Side-chain substitutions in a nanobody designed against head decoration protein

The target was head decoration protein, a type of protein that sits on the outer surface of a bacteriophage capsid. The site addressed by the binder, a nanobody, comprised several loops and the adjoining strands. Every structure and binding effect described here was a computational prediction rather than a measurement.

Target sequence: MTVTAKPLIEGKLAENAQTTQYTATGVRTIIDKFTGNNSSGAPATLTINLVPSASAAGTSNQVVSKTLAAGETYTFPEVVGHVLAAGDFISTLAGTASAISIRSSGREIN

Starting binder sequence: EVQLVESGGGLVQAGGSLRLSCAASGFTVRINDMYWYRQAPGKEREWVAAIVDDGSIFYADSVKGRFTISRDNSKNTVYLQMNSLKPEDTAVYYCNVNLPTSSGRSVSYWGQGTQVTVSS

Here is the predicted structure of the unmutated complex.
């Protein structure tokens, strides 16, 4: 058994399209941190799905939709601590392009 | 078809008031985040106010205490009450919504805008 601590999502701006950010490829993954920051001048919404392998992101696997005020940082307790089985993935949708940066870290277990 | 139609702009003296309306069709105002923006000549468009689906309200610092956003769900309409107007508030005011599409993308929709001119 090997446990590897690593970024799951390296820092980036969340896309205004439903986008796969991380897949637990051949591992079981525990999400330890997920941080979002709205650096734009207006409120912006981020939606996060934890999607089972071979499924599409949709309402059945959405874990949070959060509107961040201008300048707000949020640590997404709704996501932290969840386990991704092999093939499961993190998917995000920002309501506004170039507004919210995201970063996530966790442990891969194989 | 998604449409946003702003109205209520005009010429007003400094210290005066105006009420803008944004009539929406093709989607439901109550369950979506609704935004007001403005754009002064030669400047970039800037955010003014928002009312989100859970009823939470946000304002830009420059208008806080003077402007009030509200909605009337029975008329599918969003309002911006502007009090204590200053010449710096002169701009075209736009209503905005971001809606998901069937492709999983979020698309921005804008009205044509309504002119607000504040004279001293």
């Amino acid at each position: 058994m090997t446990v590897t601590a690593k970024p799951l999502i390296e820092g980036k701006l969340a896309e205004n399209a439903q986008t796969t950010q991380y897949t637990a490829t051949g591992v079981r993954t525990i999400i330890d941190k997920f941080t979002g920051n709205n650096s734009s001048g207006a409120p912006a919404t981020l939606t996060i799905n934890l999607v089972p392998s071979a499924s599409a992101a949709g309402t059945s696997n959405q874990v949070v939709s959060k509107t961040l005020a201008a300048g707000e940082t949020y640590t997404f307790p709704e996501v932290v601590g969840h386990v991704l089985a092999a093939g499961d993935f993190i998917s995000t949708l920002a309501g506004t392009a170039s507004a919210i940066s995201i970063r996530s870290s966790g442990r891969e277990i194989n | 078809e998604v449409q946003l139609v702003e109205s209520g702009g005009g010429l007003v003296q400094a210290g005066g008031s105006l009420r803008l309306s944004c009539a929406a069709s093709g989607f439901t105002v109550r369950i979506n985040d609704m935004y007001w923006y403005r754009q002064a000549p030669g400047k970039e468009r800037e955010w003014v106010a928002a009312i989100v689906d859970d009823g939470s309200i946000f304002y830009a610092d420059s208008v806080k205490g003077r402007f009030t956003i509200s909605r009337d769900n029975s008329k599918n309409t969003v309002y911006l009450q502007m009090n204590s107007l200053k010449p710096e508030d002169t701009a075209v005011y736009y209503c905005n919504v971001n809606l998901p599409t069937s492709s999983g993308r979020s698309v921005s929709y804008w009205g044509q805008g309504t002119q607000v001119t504040v004279s001293s």

Residues were numbered sequentially along each chain, without an antibody numbering scheme. In the starting model, binder residues Y35, W47, A50 and F58 gathered around target P43, and binder D33 hydrogen-bonded to target T45. CDR3 met a second patch, formed by target N16, A17, Q18 and G95. Each step modified the parent sequence, meaning the best design up to that point, and was compared with it.

Step 1 made the substitution Y35D in CDR1, where the tyrosine lay against target P43 and hydrogen-bonded to its backbone. Predicted binding was far worse than that of the parent sequence, and Y35 was kept. The variant could not be placed reliably on the target. Aspartate was probably too short for either contact, and its charge ill suited to a nonpolar proline ring.

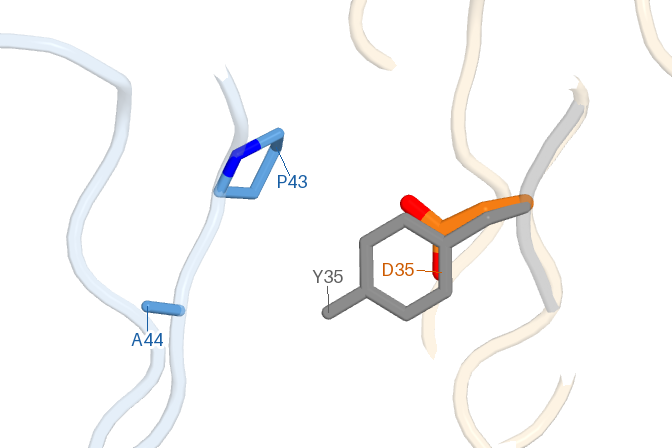
Y35D is overlaid on the parent pose near target P43 and A44, with the old side chain gray, the new one orange and target residues blue. In every panel, a dashed line is a polar contact in that particular model; the text follows the consensus of the predictions, so the two can differ.

Step 2 introduced S106F in CDR3. The serine shared a main-chain hydrogen bond with target N16, and both touched target G95 and bonded to its backbone. With S106F included, the binder was expected to outbind the parent sequence, and the substitution was carried forward. Phenylalanine kept the N16 bond, added another through its own backbone, and rested on target L93 and G95. Binder R105 gained a hydrogen bond to target N16, while binder G104 lost its bond to target Q18. Covering nonpolar surface with a ring plausibly outweighed the lost polar contacts.

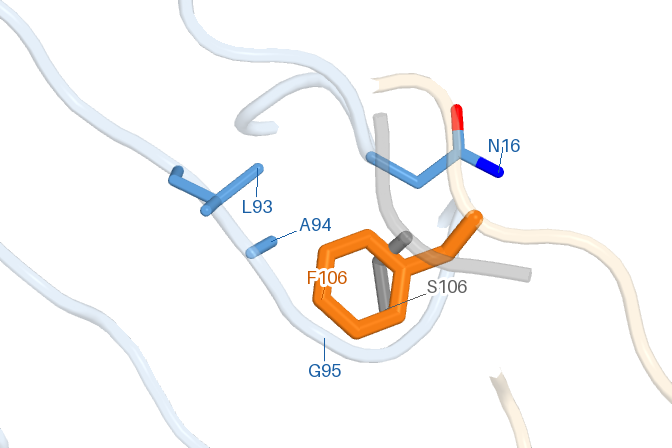
S106F is shown with target N16, L93, A94 and G95.

Step 3 applied V52S to a CDR2 valine that leaned on target T67. The calculation suggested essentially unchanged binding, and V52 stayed. Serine still contacted T67, so a small polar side chain appeared tolerable there.

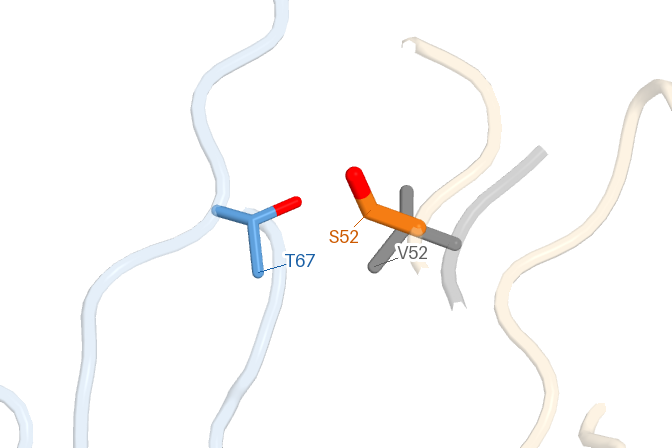
V52S is shown beside target T67.

Step 4 made S56T in CDR2, at a serine with no persistent target contact. The predicted outcome, relative to the parent sequence, was a gain, and T56 was adopted. Threonine made no persistent contact either, leaving the improvement unexplained.

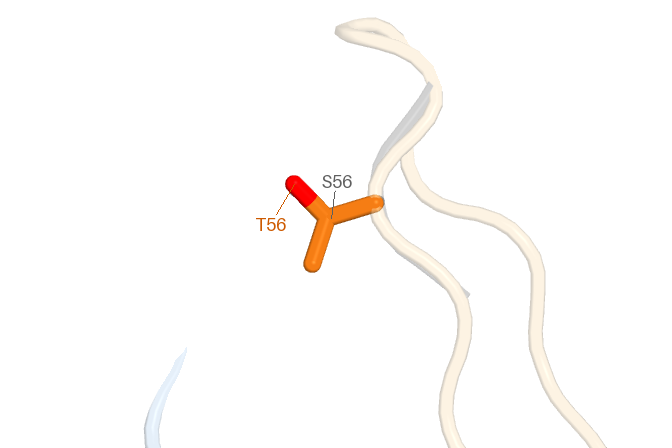
S56T is shown with no target residue near enough to draw.

Step 5 introduced V52N, again replacing the valine against target T67. The modelled complex was much less stable, and the substitution was discarded. Asparagine only grazed T67. Since serine had been tolerated, polarity alone was an unlikely cause; the larger amide may have fitted the space poorly.

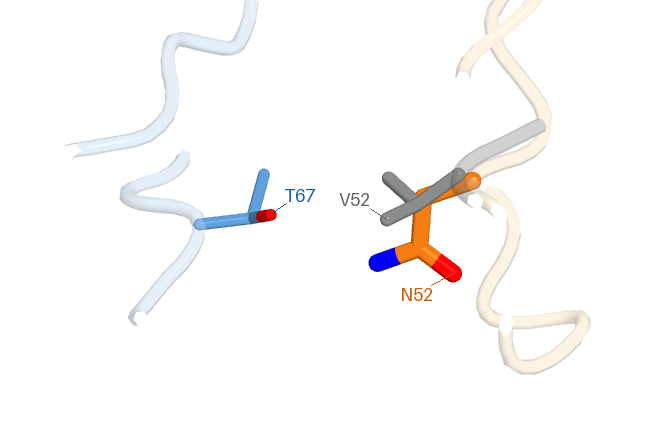
V52N is shown beside target T67.

Step 6 made the reversion F106S, removing the ring that lay on target L93 and G95. Computed binding was worse than that of the parent sequence, so F106 remained. Serine recovered its bond to the G95 backbone, and binder G104 its bond to target Q18, but the L93 contact disappeared. This supported the inference that nonpolar packing was worth more than those bonds.

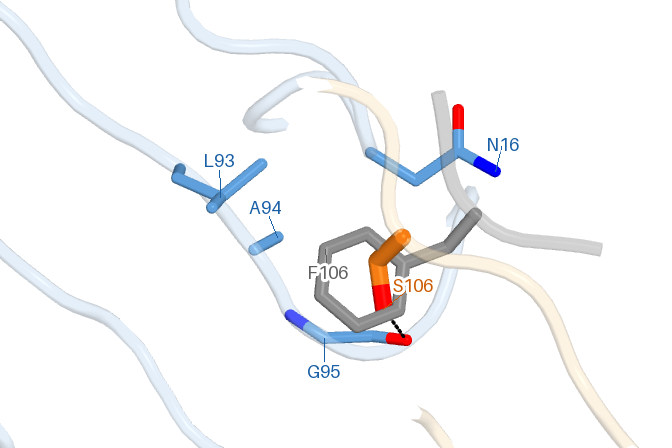
F106S is shown with target N16, L93, A94 and G95.

Step 7 placed I31R in CDR1, where isoleucine had no lasting contact with the target. The variant was predicted to track the parent sequence closely and was not retained. Arginine also found no steady partner, which probably explained why the added charge mattered little.

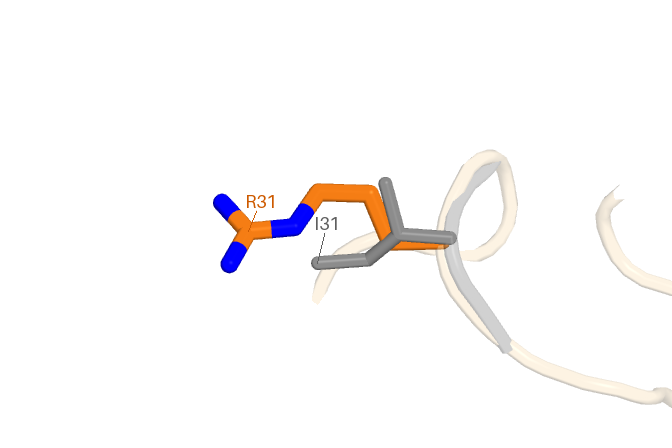
I31R is shown with no target residue within drawing range.

Step 8 introduced F106A, reducing the side chain over target L93 and G95 to a methyl group. The prediction indicated much poorer binding, and F106 was again kept. Alanine touched target N16 and preserved the main-chain bond to it, but reached neither L93 nor G95. It offered neither the packing of phenylalanine nor the hydroxyl of serine, a likely reason for the larger loss.

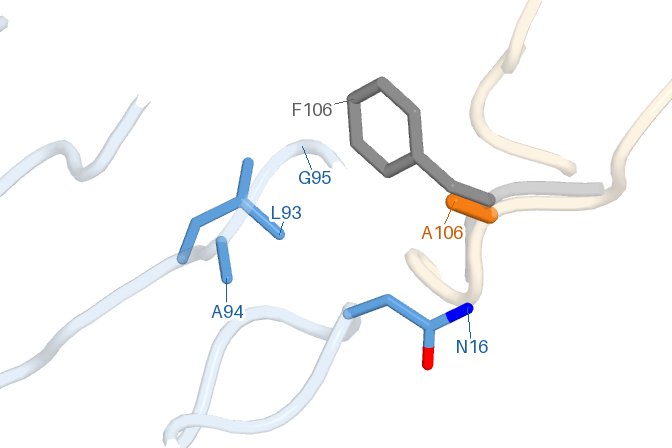
F106A is shown with target N16, L93, A94 and G95.

Step 9 made F58I in CDR2, where the ring spanned target P43, T67 and A69. Against the parent sequence, the computed outcome was a large loss, and F58 was retained. No dependable binding arrangement emerged. A branched aliphatic side chain presumably could not cover the same surface as a flat ring.

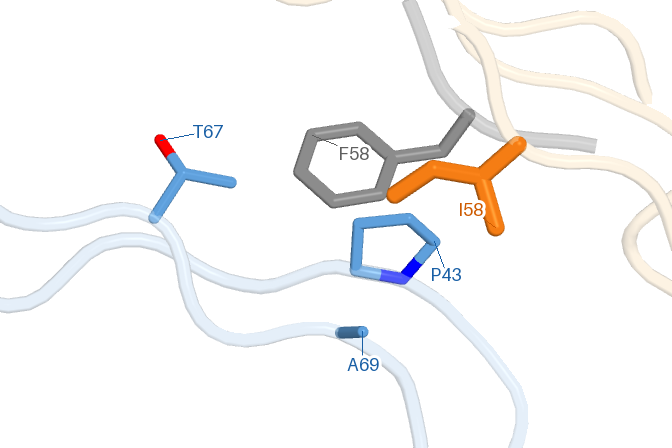
F58I is shown with target P43, T67 and A69.

Step 10 combined F58V and F106W, changing both the ring on target P43, T67 and A69 and the ring on target L93 and G95. The complex was predicted to be far less stable, and neither substitution was kept. The binder's position was too uncertain to assign contacts. The F58I result made valine a plausible cause, but the effect of W106 could not be separated.

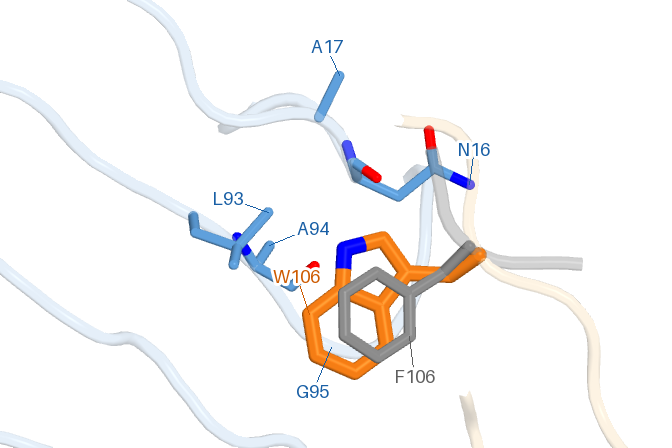
F106W, one of the paired substitutions, is shown with target N16, A17, L93, A94 and G95.

Step 11 introduced N98W in CDR3, where asparagine hydrogen-bonded to target T96 and the backbone of target G95. Predicted binding was better than that of the parent sequence, and W98 was carried forward. Tryptophan gave up both bonds and lay across target T96 and A97, while binder Y35 gained contact with target A42. Burying this loop under a broad ring may have been worth more than hydrogen bonds for which water could compete.

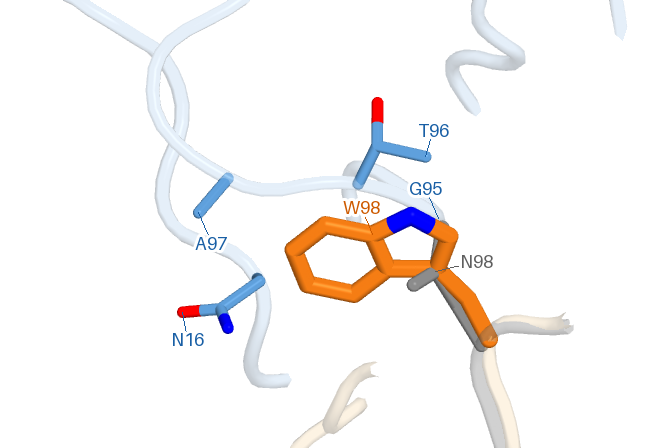
N98W is shown with target N16, G95, T96 and A97.

Step 12 applied G104W to a CDR3 glycine that only brushed target N16 and A17. With this substitution, the binder was expected to fall far short of the parent sequence, which was left unchanged. W104 formed a main-chain hydrogen bond with target Q18, and binder W98 reached target G95. However, binder Y35 lost contact with target A42, and binder R105 lost its bond to target N16. The indole gained no packing of its own and may have strained the loop.

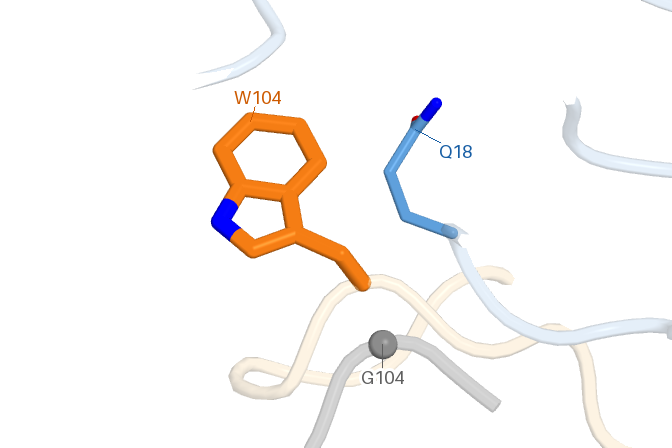
G104W is shown beside target Q18.

Step 13 paired G104W with R105N, replacing the same glycine and an arginine that bonded to target N16 and rested on target A17. Modelling suggested much poorer binding, and both were dropped. W104 bonded to the target Q18 backbone and this time lay against target Q18, A57 and G58. Binder N105 kept only the A17 contact, and binder Y35 again lost target A42. The added packing did not rescue the design, hinting that tryptophan was too bulky at 104, although R105N may also have contributed.

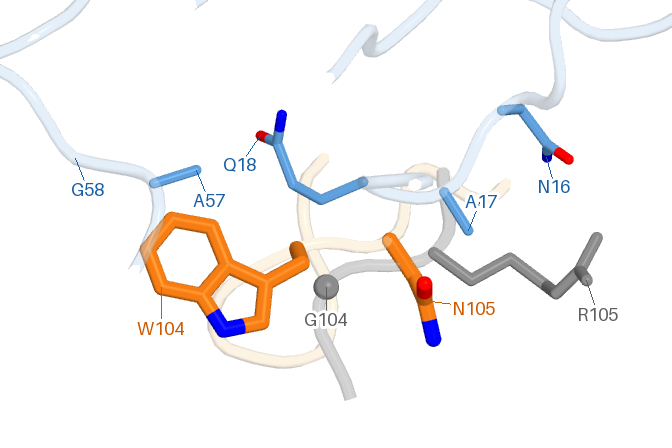
G104W and R105N are shown with target N16, A17, Q18, A57 and G58.

Step 14 combined P100I and G104K in CDR3. The proline had no steady target contact, and the glycine skimmed target N16 and A17. The predicted outcome was a gain over the parent sequence, and both were adopted. K104 lay along target Q18, shared a main-chain bond with it, and hydrogen-bonded to the backbone of target A57, whereas I100 only just reached target L93. Binder F106 extended onto target A94, and binder R105 lost its bond to target N16. A flexible chain ending in a hydrogen-bond donor may have suited position 104, and removing proline may have relaxed the loop, but neither substitution was tested alone.

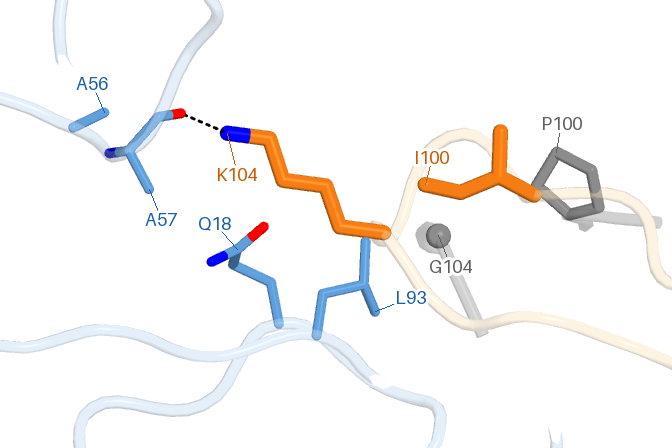
G104K and P100I are shown with target Q18, A56, A57 and L93.

Step 15 made F58Y, adding a hydroxyl to the ring against target P43, T67 and A69. The modelled complex was much less stable, and F58 stayed. Tyrosine touched the same residues, so the contacts did not explain the loss. One possibility was that the hydroxyl was buried without a partner.

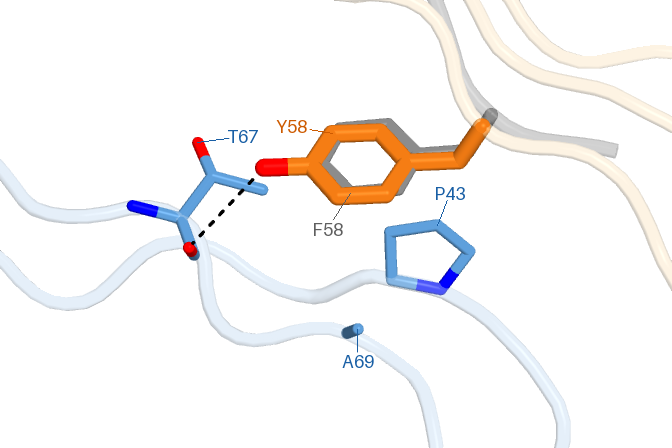
F58Y is shown with target P43, T67 and A69.

Step 16 combined the reversions W98N and K104G, removing the tryptophan on target T96 and A97 and the lysine that engaged target Q18 and A57. Computed binding was worse than that of the parent sequence, and neither was kept. N98 regained its bonds to target G95 and T96, and binder R105 its bond to target N16, but G104 made only glancing contacts. The restored bonds apparently did not compensate for the two larger side chains, whose separate contributions were unresolved.

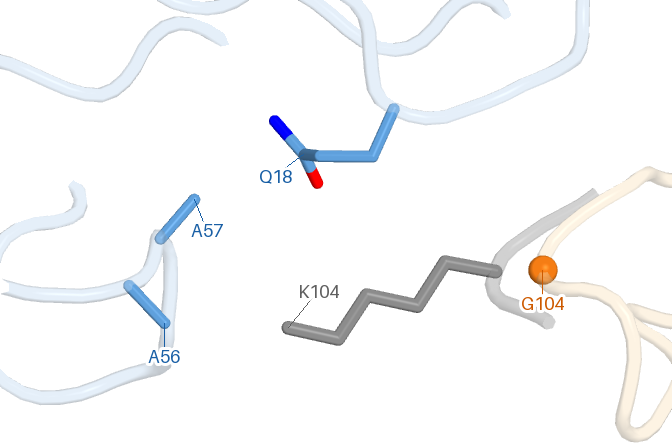
K104G, one of the paired reversions, is shown with target Q18, A56 and A57.

Step 17 introduced R105Y in CDR3, where arginine rested on target A17. The variant was expected to underperform the parent sequence, and R105 was retained. Tyrosine also rested on A17, so the contacts offered no clear reason for the decline.

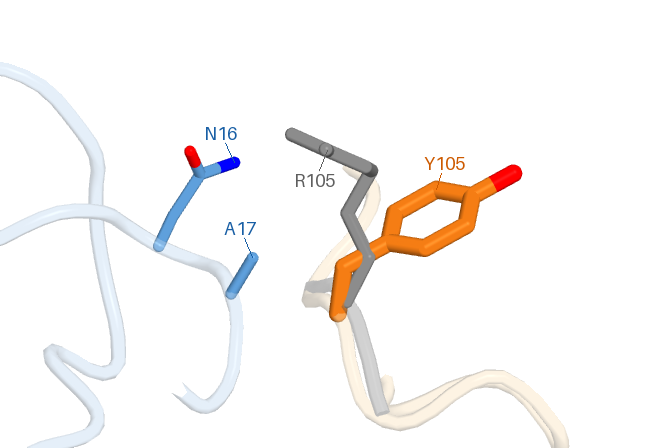
R105Y is shown with target N16 and A17.

The best design overall came from step 14 and carried S56T, N98W, P100I, G104K and S106F. Its predicted binding was far better than that of the starting design, and its interface was modelled with confidence.

Final binder sequence: EVQLVESGGGLVQAGGSLRLSCAASGFTVRINDMYWYRQAPGKEREWVAAIVDDGTIFYADSVKGRFTISRDNSKNTVYLQMNSLKPEDTAVYYCNVWLITSSKRFVSYWGQGTQVTVSS

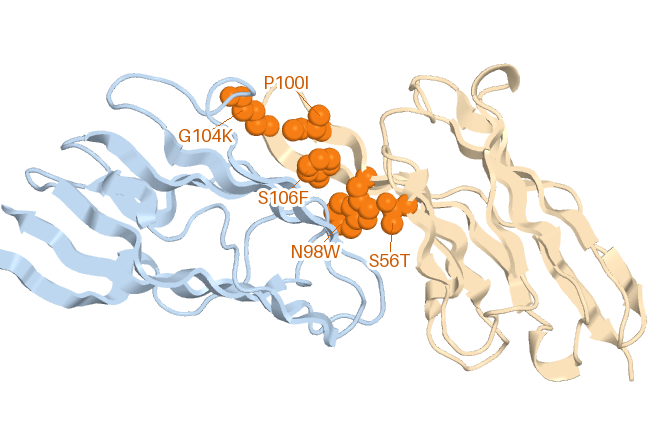
The whole final complex is shown with the target pale blue, the binder pale orange and the side chains that differ from the start as orange spheres.

Overall, the predictions favored a binder that covered two patches of this target with aromatic side chains. Around target P43, they favored tyrosine at binder position 35, phenylalanine at 58, and a small residue, valine or serine, at 52 against target T67. Binder D33 and W47 also contacted this patch but were never varied. In CDR3, they favored tryptophan at 98 over target T96 and A97, and phenylalanine at 106 over target L93, A94 and G95, alongside main-chain bonds to target N16 and Q18. They also preferred lysine at binder position 104 together with isoleucine at 100, arginine at 105 and, without an evident contact, threonine at 56. The choices they argued against were aspartate at 35, asparagine at 52, isoleucine or even tyrosine at 58, tryptophan at 104, tyrosine at 105 and small side chains at 106.